# Substitutions in a minibinder against a cyanobacterial transposase domain protein

The target was the transposase IS891/IS1136/IS1341 domain-containing protein from Cyanophyceae.

Target sequence: MGAYCLEIVYEQPSSSSQEGERYAFIDLGLNNLAAVTSSIPEFQPTLVCGKALKSCNQKYNKTLAKLKSELPSLQKTSKRIQGLTLKRNCQVDYYLHTASKYIIDKLLAHQINLLVIGHNQGWKQNINIGDRNNQSFVNIPHSRLIEQLTYKANLVGIEVKTTNESYTSKCSFLDLESIQKQKSYLGKRIKRGLFRSSSGYFYGADINGSLNIGRKVVGEAAFSGNPIERFVVNPVRVKAYKANSRCNICVQN

Starting minibinder, 67 residues: MTVEELLRLYFKQNGLKEEYFDIYYRLLRKKYPEYVEKDDVSIEEFNEMMSEFEENFSEEIWKDFEQ

The predicted pose of the binder on its target:
Amino acid sequence: MGAYCLEIVYEQPSSSSQEGERYAFIDLGLNNLAAVTSSIPEFQPTLVCGKALKSCNQKYNKTLAKLKSELPSLQKTSKRIQGLTLKRNCQVDYYLHTASKYIIDKLLAHQINLLVIGHNQGWKQNINIGDRNNQSFVNIPHSRLIEQLTYKANLVGIEVKTTNESYTSKCSFLDLESIQKQKSYLGKRIKRGLFRSSSGYFYGADINGSLNIGRKVVGEAAFSGNPIERFVVNPVRVKAYKANSRCNICVQN
Amino acid sequence: MTVEELLRLYFKQNGLKEEYFDIYYRLLRKKYPEYVEKDDVSIEEFNEMMSEFEENFSEEIWKDFEQ
Repeated sequence: MGAYCLEIVYEQPSSSSQEGERYAFIDLGLNNLAAVTSSIPEFQPTLVCGKALKSCNQKYNKTLAKLKSELPSLQKTSKRIQGLTLKRNCQVDYYLHTASKYIIDKLLAHQINLLVIGHNQGWKQNINIGDRNNQSFVNIPHSRLIEQLTYKANLVGIEVKTTNESYTSKCSFLDLESIQKQKSYLGKRIKRGLFRSSSGYFYGADINGSLNIGRKVVGEAAFSGNPIERFVVNPVRVKAYKANSRCNICVQN
Repeated sequence: MTVEELLRLYFKQNGLKEEYFDIYYRLLRKKYPEYVEKDDVSIEEFNEMMSEFEENFSEEIWKDFEQ
């Protein structure tokens, strides 16, 4: 007979369906597309690699430059150039899909109920995306990734908040430094993606930024009950398109 | 359901932009005609096809699309 339960799951968001305060945090970047951390002590921090996007754009730029050099005088584009651009844009969107799916699947597996994403409003206001057909890798569409993360999170009952990431990369998470402009910061970002705390403890710089994004919104009490160093353990590094579970149609019959 | 109908669901559930639907469908029709030509494809068959498609996405899509 009829199955009553199959059509409701993703249309009935429940902010209280997952017990407790289970939070995750994301700092978006270029070399690491996303740095994913959590206030859950068993959550392994994760760096989602952005190199596939960089490679895609570099190949596109090389081919585009060749096709433009072959254009008749005064002609700025062609059907072949338009097709190449659409192909590149489709590939970028697909990669962002695999990254967002991987991230949300991981959050769901850890019963996360709130995701905090850092963003930089001033950065986007200063970049004309329409002119980025000159193929700078600063054209990574972080706004599209945020859109996909938000869409997928909402489908599984994970609430999403965004916050301004100002000073989050400079302030020290391990020192619980107030997230604001400082005359002298307690820690320092150093080479090779490391951050050094005031006591000389080294950990991932992107992990530092991600955790600061989180504590800015959810407060420092979210990390209580554990040594603070538990949250800055070495991350796993993933290529989402290789680590992704199957992109399946989910039907509950 | 046909592959075309299942691909619509796939796009909706995964938040893919509709402007890329014809690209996906054209590539699936070329690579997997045995599935695309069927009047009724199970969800399991569709998910298996998409798993293979996604594993080869970056290599085959480039060559086929530029033609």

All structures and binding outcomes here were computed, not measured.

## Round 1: E55->Y

E55->Y in the binder produced looser predicted binding than the starting design. E55, in helix 4, had made no lasting contact with the target, yet with tyrosine there the binder could not be placed reliably. The contacts did not explain the loss.

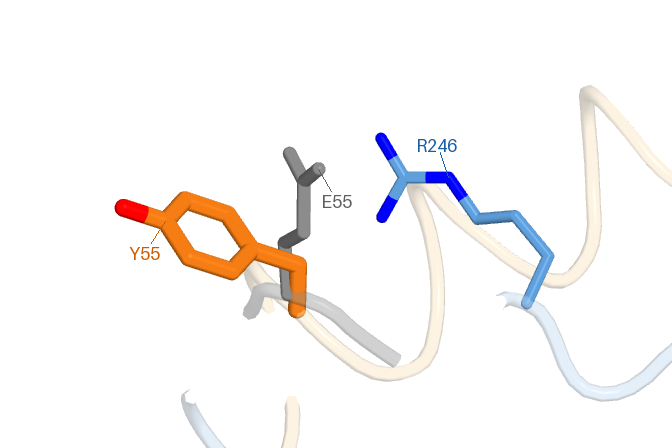
E55->Y overlaid on the earlier pose near target R246, with the old side chain gray, the new one orange and the target blue. Only one of the repeated predictions is pictured each time, with dashes for its possible hydrogen bonds; the text counts only contacts that most of the models share.

## Round 2: Y20->W

In the Y20->W variant, predicted recognition of the target was poorer than at the start. Y20, in helix 2, had nestled against target L86, N89, C90 and D93. The variant had no dependable pose, perhaps because the larger indole did not fit among those residues.

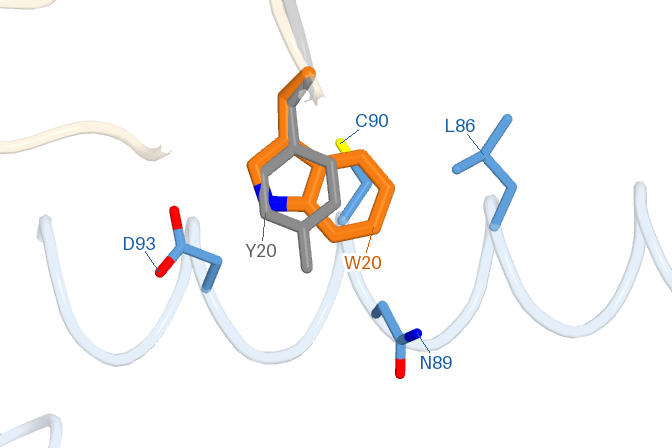
Y20->W beside target L86, N89, C90 and D93.

## Round 3: K12->E, K17->G and E55->D

Evaluated the K12->E, K17->G and E55->D variant; computed verdict detrimental. In helix 1, the backbone of K12 had hydrogen-bonded to target Y151. Loop residue K17 had lain against target D93 and R144, while E55 had no steady partner. Although glycine removed a positive charge near R144, the complex became uncertain, and no single substitution could be blamed.

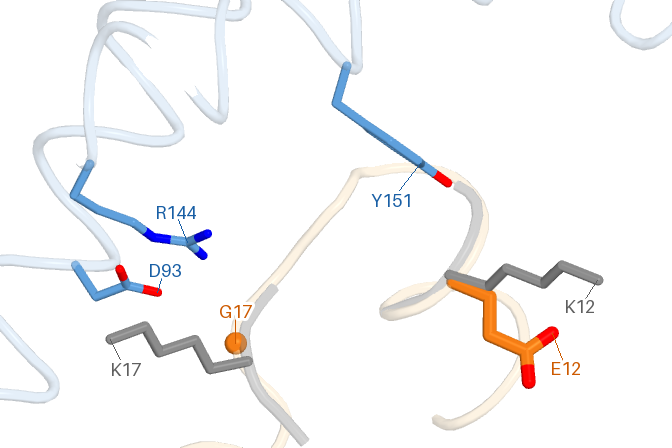
K17->G and K12->E overlaid on the earlier pose, with target D93, R144 and Y151.

## Round 4: E54->I

The binder with E54->I was expected to bind less avidly than the starting design. E54, in helix 4, had rested on target Y94 and C247; with isoleucine, no convincing arrangement emerged. A beta-branched side chain may have suited the helix less well or lacked glutamate's reach.

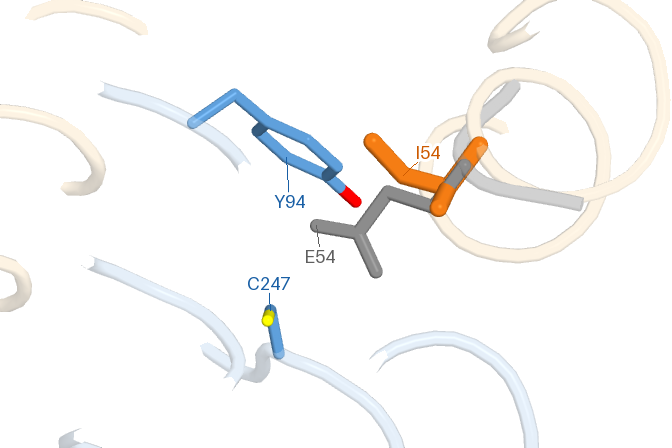
E54->I overlaid on the earlier pose, with target Y94 and C247.

## Round 5: Y20->H

With Y20->H made, predicted recognition deteriorated. Histidine gave no trustworthy pose, where tyrosine had met target L86, N89, C90 and D93. Since both a larger and a smaller ring had fared worse, this patch seemed to prefer tyrosine's size or its hydroxyl.

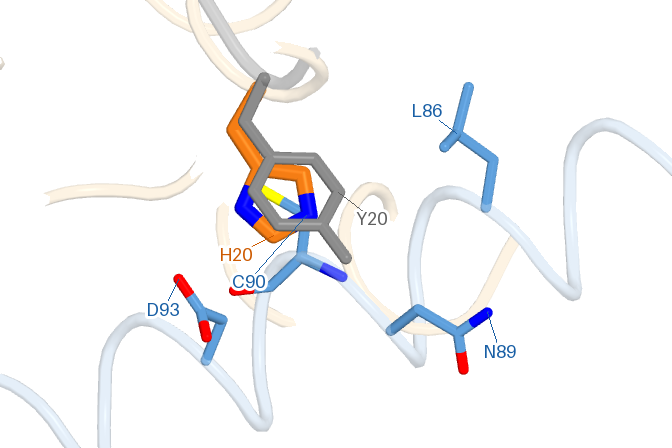
Y20->H overlaid on the earlier pose, with target L86, N89, C90 and D93.

## Round 6: K17->S, I23->S and N47->E

K17->S, I23->S and N47->E together produced looser modelled binding than the start. K17 had touched target D93 and R144, and I23, in helix 2, had covered target L86 and C90. N47, in helix 4, had met target N248 and hydrogen-bonded to the backbone of I249. The variant's placement was unresolved. Lost hydrophobic packing or a disturbed hydrogen bond could each have contributed.

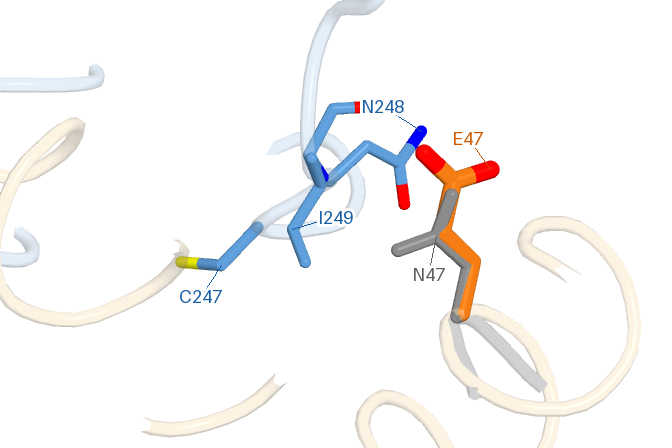
N47->E overlaid on the earlier pose, with target C247, N248 and I249.

## Round 7: F57->Y

In the F57->Y variant, computed recognition was poorer than in the starting design. F57, in helix 4, had leaned on target Q91 and Y94, and tyrosine left the binding mode in doubt. The added hydroxyl may have been costly to bury without a partner.

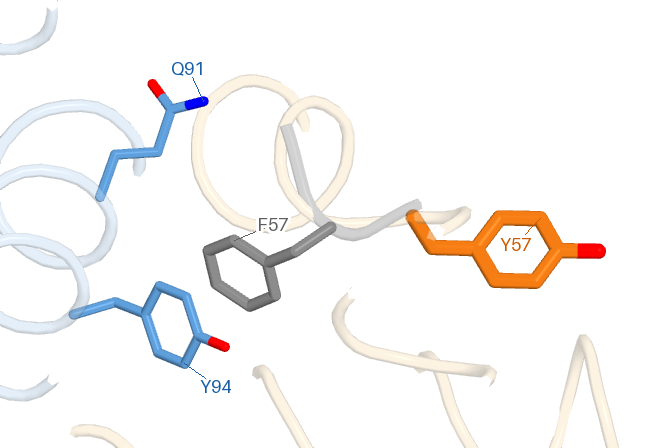
F57->Y overlaid on the earlier pose, with target Q91 and Y94.

## Round 8: L16->K

Evaluated the L16->K variant; predicted verdict detrimental, so the starting design still stood. Loop residue L16 had sat against target H97, whereas lysine yielded no reliable complex. Trading a hydrophobic contact for another positive charge near target R144 was a plausible cause.

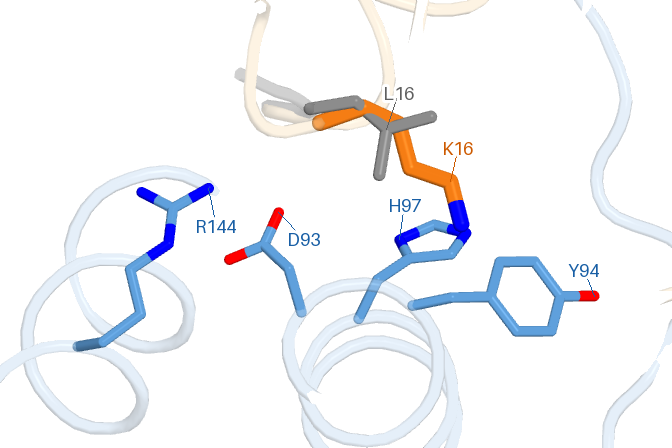
L16->K overlaid on the earlier pose, with target D93, Y94, H97 and R144.

## Round 9: N14->S

The binder with N14->S was expected to bind more avidly than the starting design. At the end of helix 1, N14 had touched target H97 and hydrogen-bonded through its backbone to target K152. Serine kept those interactions and added a backbone hydrogen bond to H97.

Nearby, binder L16 and the K17 backbone engaged target D93, and binder Q13 bonded to the backbone of target N248. Packing of binder Q13 on target I249 and of binder E54 on target C247 was lost. The smaller side chain may have let the adjoining loop settle closer. N14->S was carried forward.

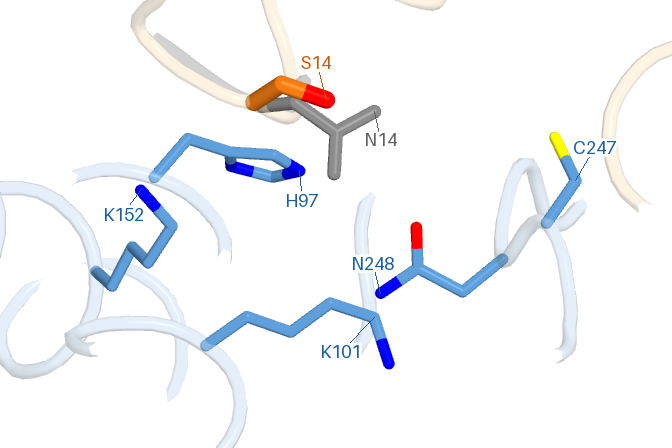
N14->S among target H97, K101, K152, C247 and N248.

## Round 10: Q13->N, N47->T and Q67->S

With Q13->N, N47->T and Q67->S made, predicted recognition deteriorated sharply from the best design so far. Binder Q13 and N47 had hydrogen-bonded to the target backbone at N248 and I249, respectively; terminal Q67 had no regular partner. No credible pose remained. Shorter side chains might have failed to reach that backbone, but their effects were not separated.

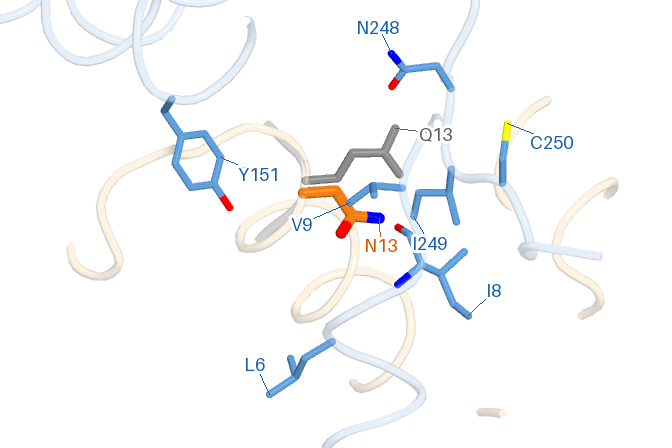
Q13->N overlaid on the earlier pose, with target residues including Y151, N248, I249 and C250.

## Round 11: L9->E

L9->E produced far tighter predicted binding than the best design so far. L9, in helix 1, had contacted the target's L6, whereas glutamate only grazed target I249.

Binder Q13 regained packing on I249, the G15 backbone bonded to target Q148, and binder R26 came near the like-charged target K87. Hydrogen bonds from binder Q13 and Y20 to the target backbone at N248 and N89 disappeared, as did packing of binder W62 on target Q91. Helix 1 may have reseated, though these mixed changes did not explain so large a gain. L9->E was retained alongside N14->S.

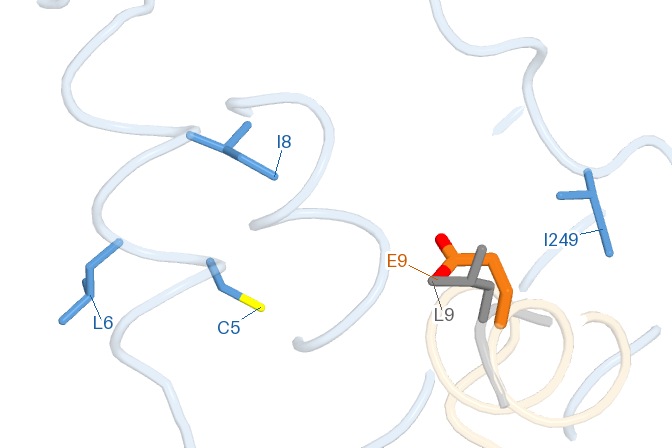
L9->E with target C5, L6, I8 and I249.

## Round 12: I23->Y, I43->T and F46->L

In the I23->Y, I43->T and F46->L variant, modelled recognition was far poorer than in the best design so far. I23 had covered target L86 and C90, while I43 and F46, in helix 4, had met target V251 and I249, respectively. The binder no longer docked convincingly. Altering the size or polarity of these hydrophobic residues probably spoiled the fit, with each one's share unknown.

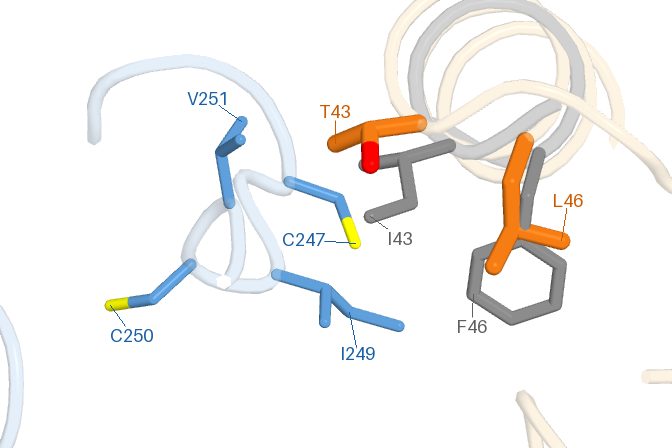
I43->T and F46->L overlaid on the earlier pose, with target C247, I249, C250 and V251.

## Round 13: Q13->W, I61->L and Q67->E

Evaluated the Q13->W, I61->L and Q67->E variant; computed verdict beneficial. In helix 1, tryptophan gave up glutamine's hydrogen bond to the backbone of target C250, kept contact with I249 and spread onto target H97 and K101.

In helix 4, I61 had touched only target K87. Leucine also reached target C90 and Q91 and made a backbone hydrogen bond to K87, against which binder W62 now packed too. Position 67 stayed free of steady contact. The broad indole and the helix-friendly leucine could both have helped, but neither was tested alone. All three substitutions were carried forward.

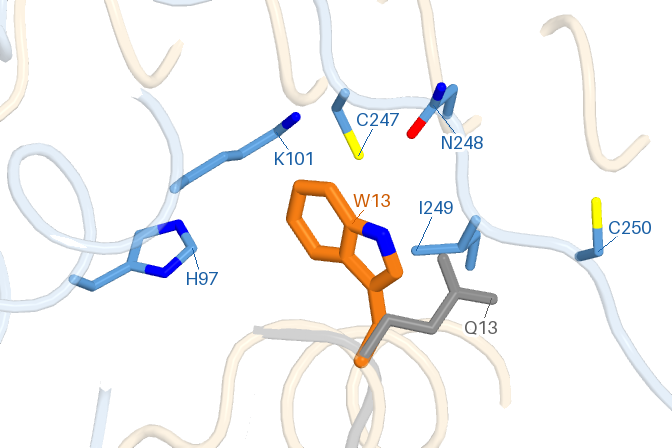
Q13->W with target H97, K101 and C247 through C250.

## Round 14: F46->W

The binder with F46->W was expected to bind far less avidly than the best design so far. Tryptophan touched target I249 just as phenylalanine had, but binder E9, Y10 and W13 lost their respective contacts with target V251, C247 and I249. The bulkier ring may have pushed this target loop away from helix 1.

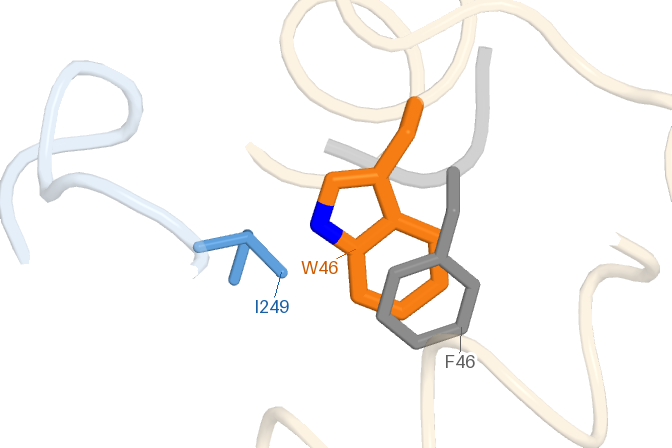
F46->W beside target I249.

## Round 15: E52->D

With E52->D made, predicted recognition continued essentially unaltered. Neither acid at this helix 4 position held a target contact, and the conserved charge probably made the exchange easy to tolerate. Binder K17 gained packing on target D93 without evident benefit. The substitution was not kept.

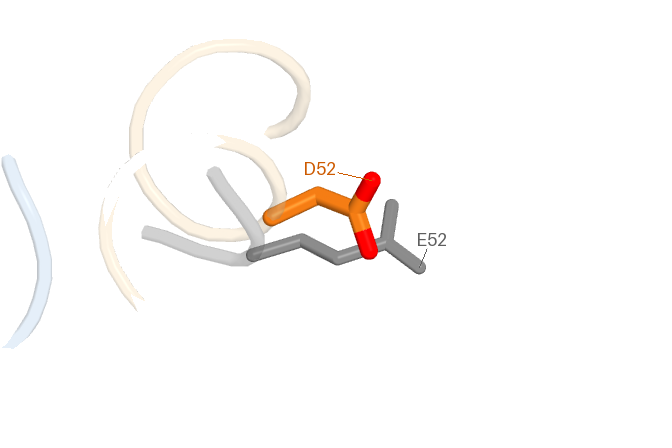
E52->D, with no target residue near enough to be drawn.

## Round 16: N47->M

N47->M produced far looser computed binding than the best design so far. N47 had lain against target C247 and N248 and hydrogen-bonded to the backbone of I249; methionine left no well-defined complex. This isolated change suggested that the short, polar amide mattered, consistent with the losses in the combinations containing N47->E and N47->T.

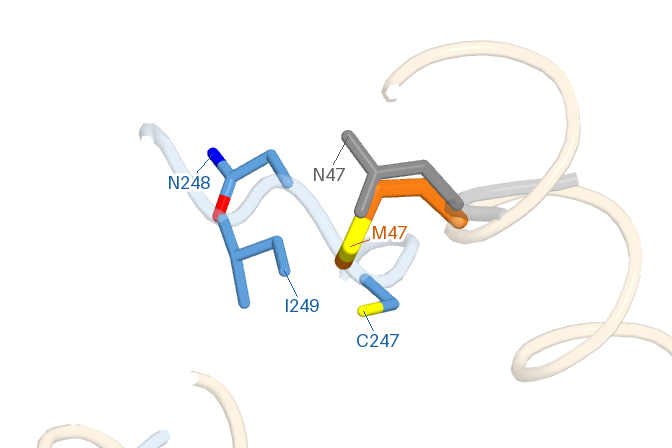
N47->M overlaid on the earlier pose, with target C247, N248 and I249.

## Round 17: R26->L, F46->I and L61->V

In the R26->L, F46->I and L61->V variant, predicted recognition was far poorer than in the best design so far. R26, in helix 2, had been near the positive target K87, F46 had touched target I249, and L61 had spanned target K87, C90 and Q91. The variant could not be positioned with confidence. Smaller, beta-branched residues at 46 and 61 may have cost more than any relief of repulsion gained, though the effects were inseparable.

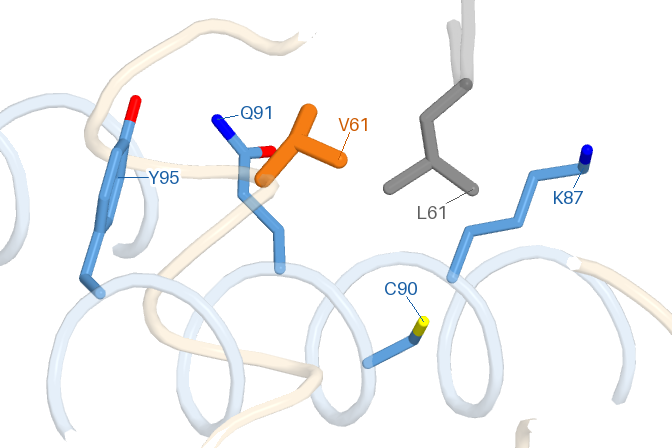
L61->V overlaid on the earlier pose, with target K87, C90, Q91 and Y95.

## Final design

The best design overall carried L9->E, Q13->W, N14->S, I61->L and Q67->E. It was predicted to bind far better than the start, with a confidently modelled interface.

Final sequence: MTVEELLREYFKWSGLKEEYFDIYYRLLRKKYPEYVEKDDVSIEEFNEMMSEFEENFSEELWKDFEE

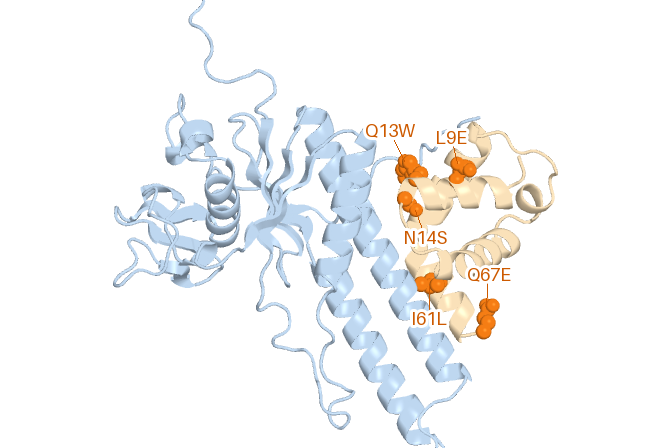
The final complex, with the target pale blue, the binder pale orange and side chains that differ from the start as orange spheres.

## What the predictions favored

Along the target helix from G83 to K101, the predictions favored aromatic and aliphatic binder side chains, notably L16, tyrosine at 20 and phenylalanine at 57, with glutamate preferred to isoleucine at 54. W13 and L61 broadened this surface, although they were supported only jointly. I23, W62 and F65 also lay on it but were never individually tested.

At the target loop from R246 to V251, they favored binder F46 for packing and N47 for hydrogen bonding to the backbone, flanked by Y10 and I43. In helix 1, glutamate was preferred at 9 and a small serine at 14, beside a stretch of binder backbone that bonded to target D93, H97, R144, Q148, Y151 and K152.

The predictions argued against resizing the rings at binder positions 20 and 46, adding a hydroxyl at 57, placing lysine at 16 or replacing the amide at 47. Even positions without target contacts needed care: the conservative E52->D was tolerated, but E55->Y was not.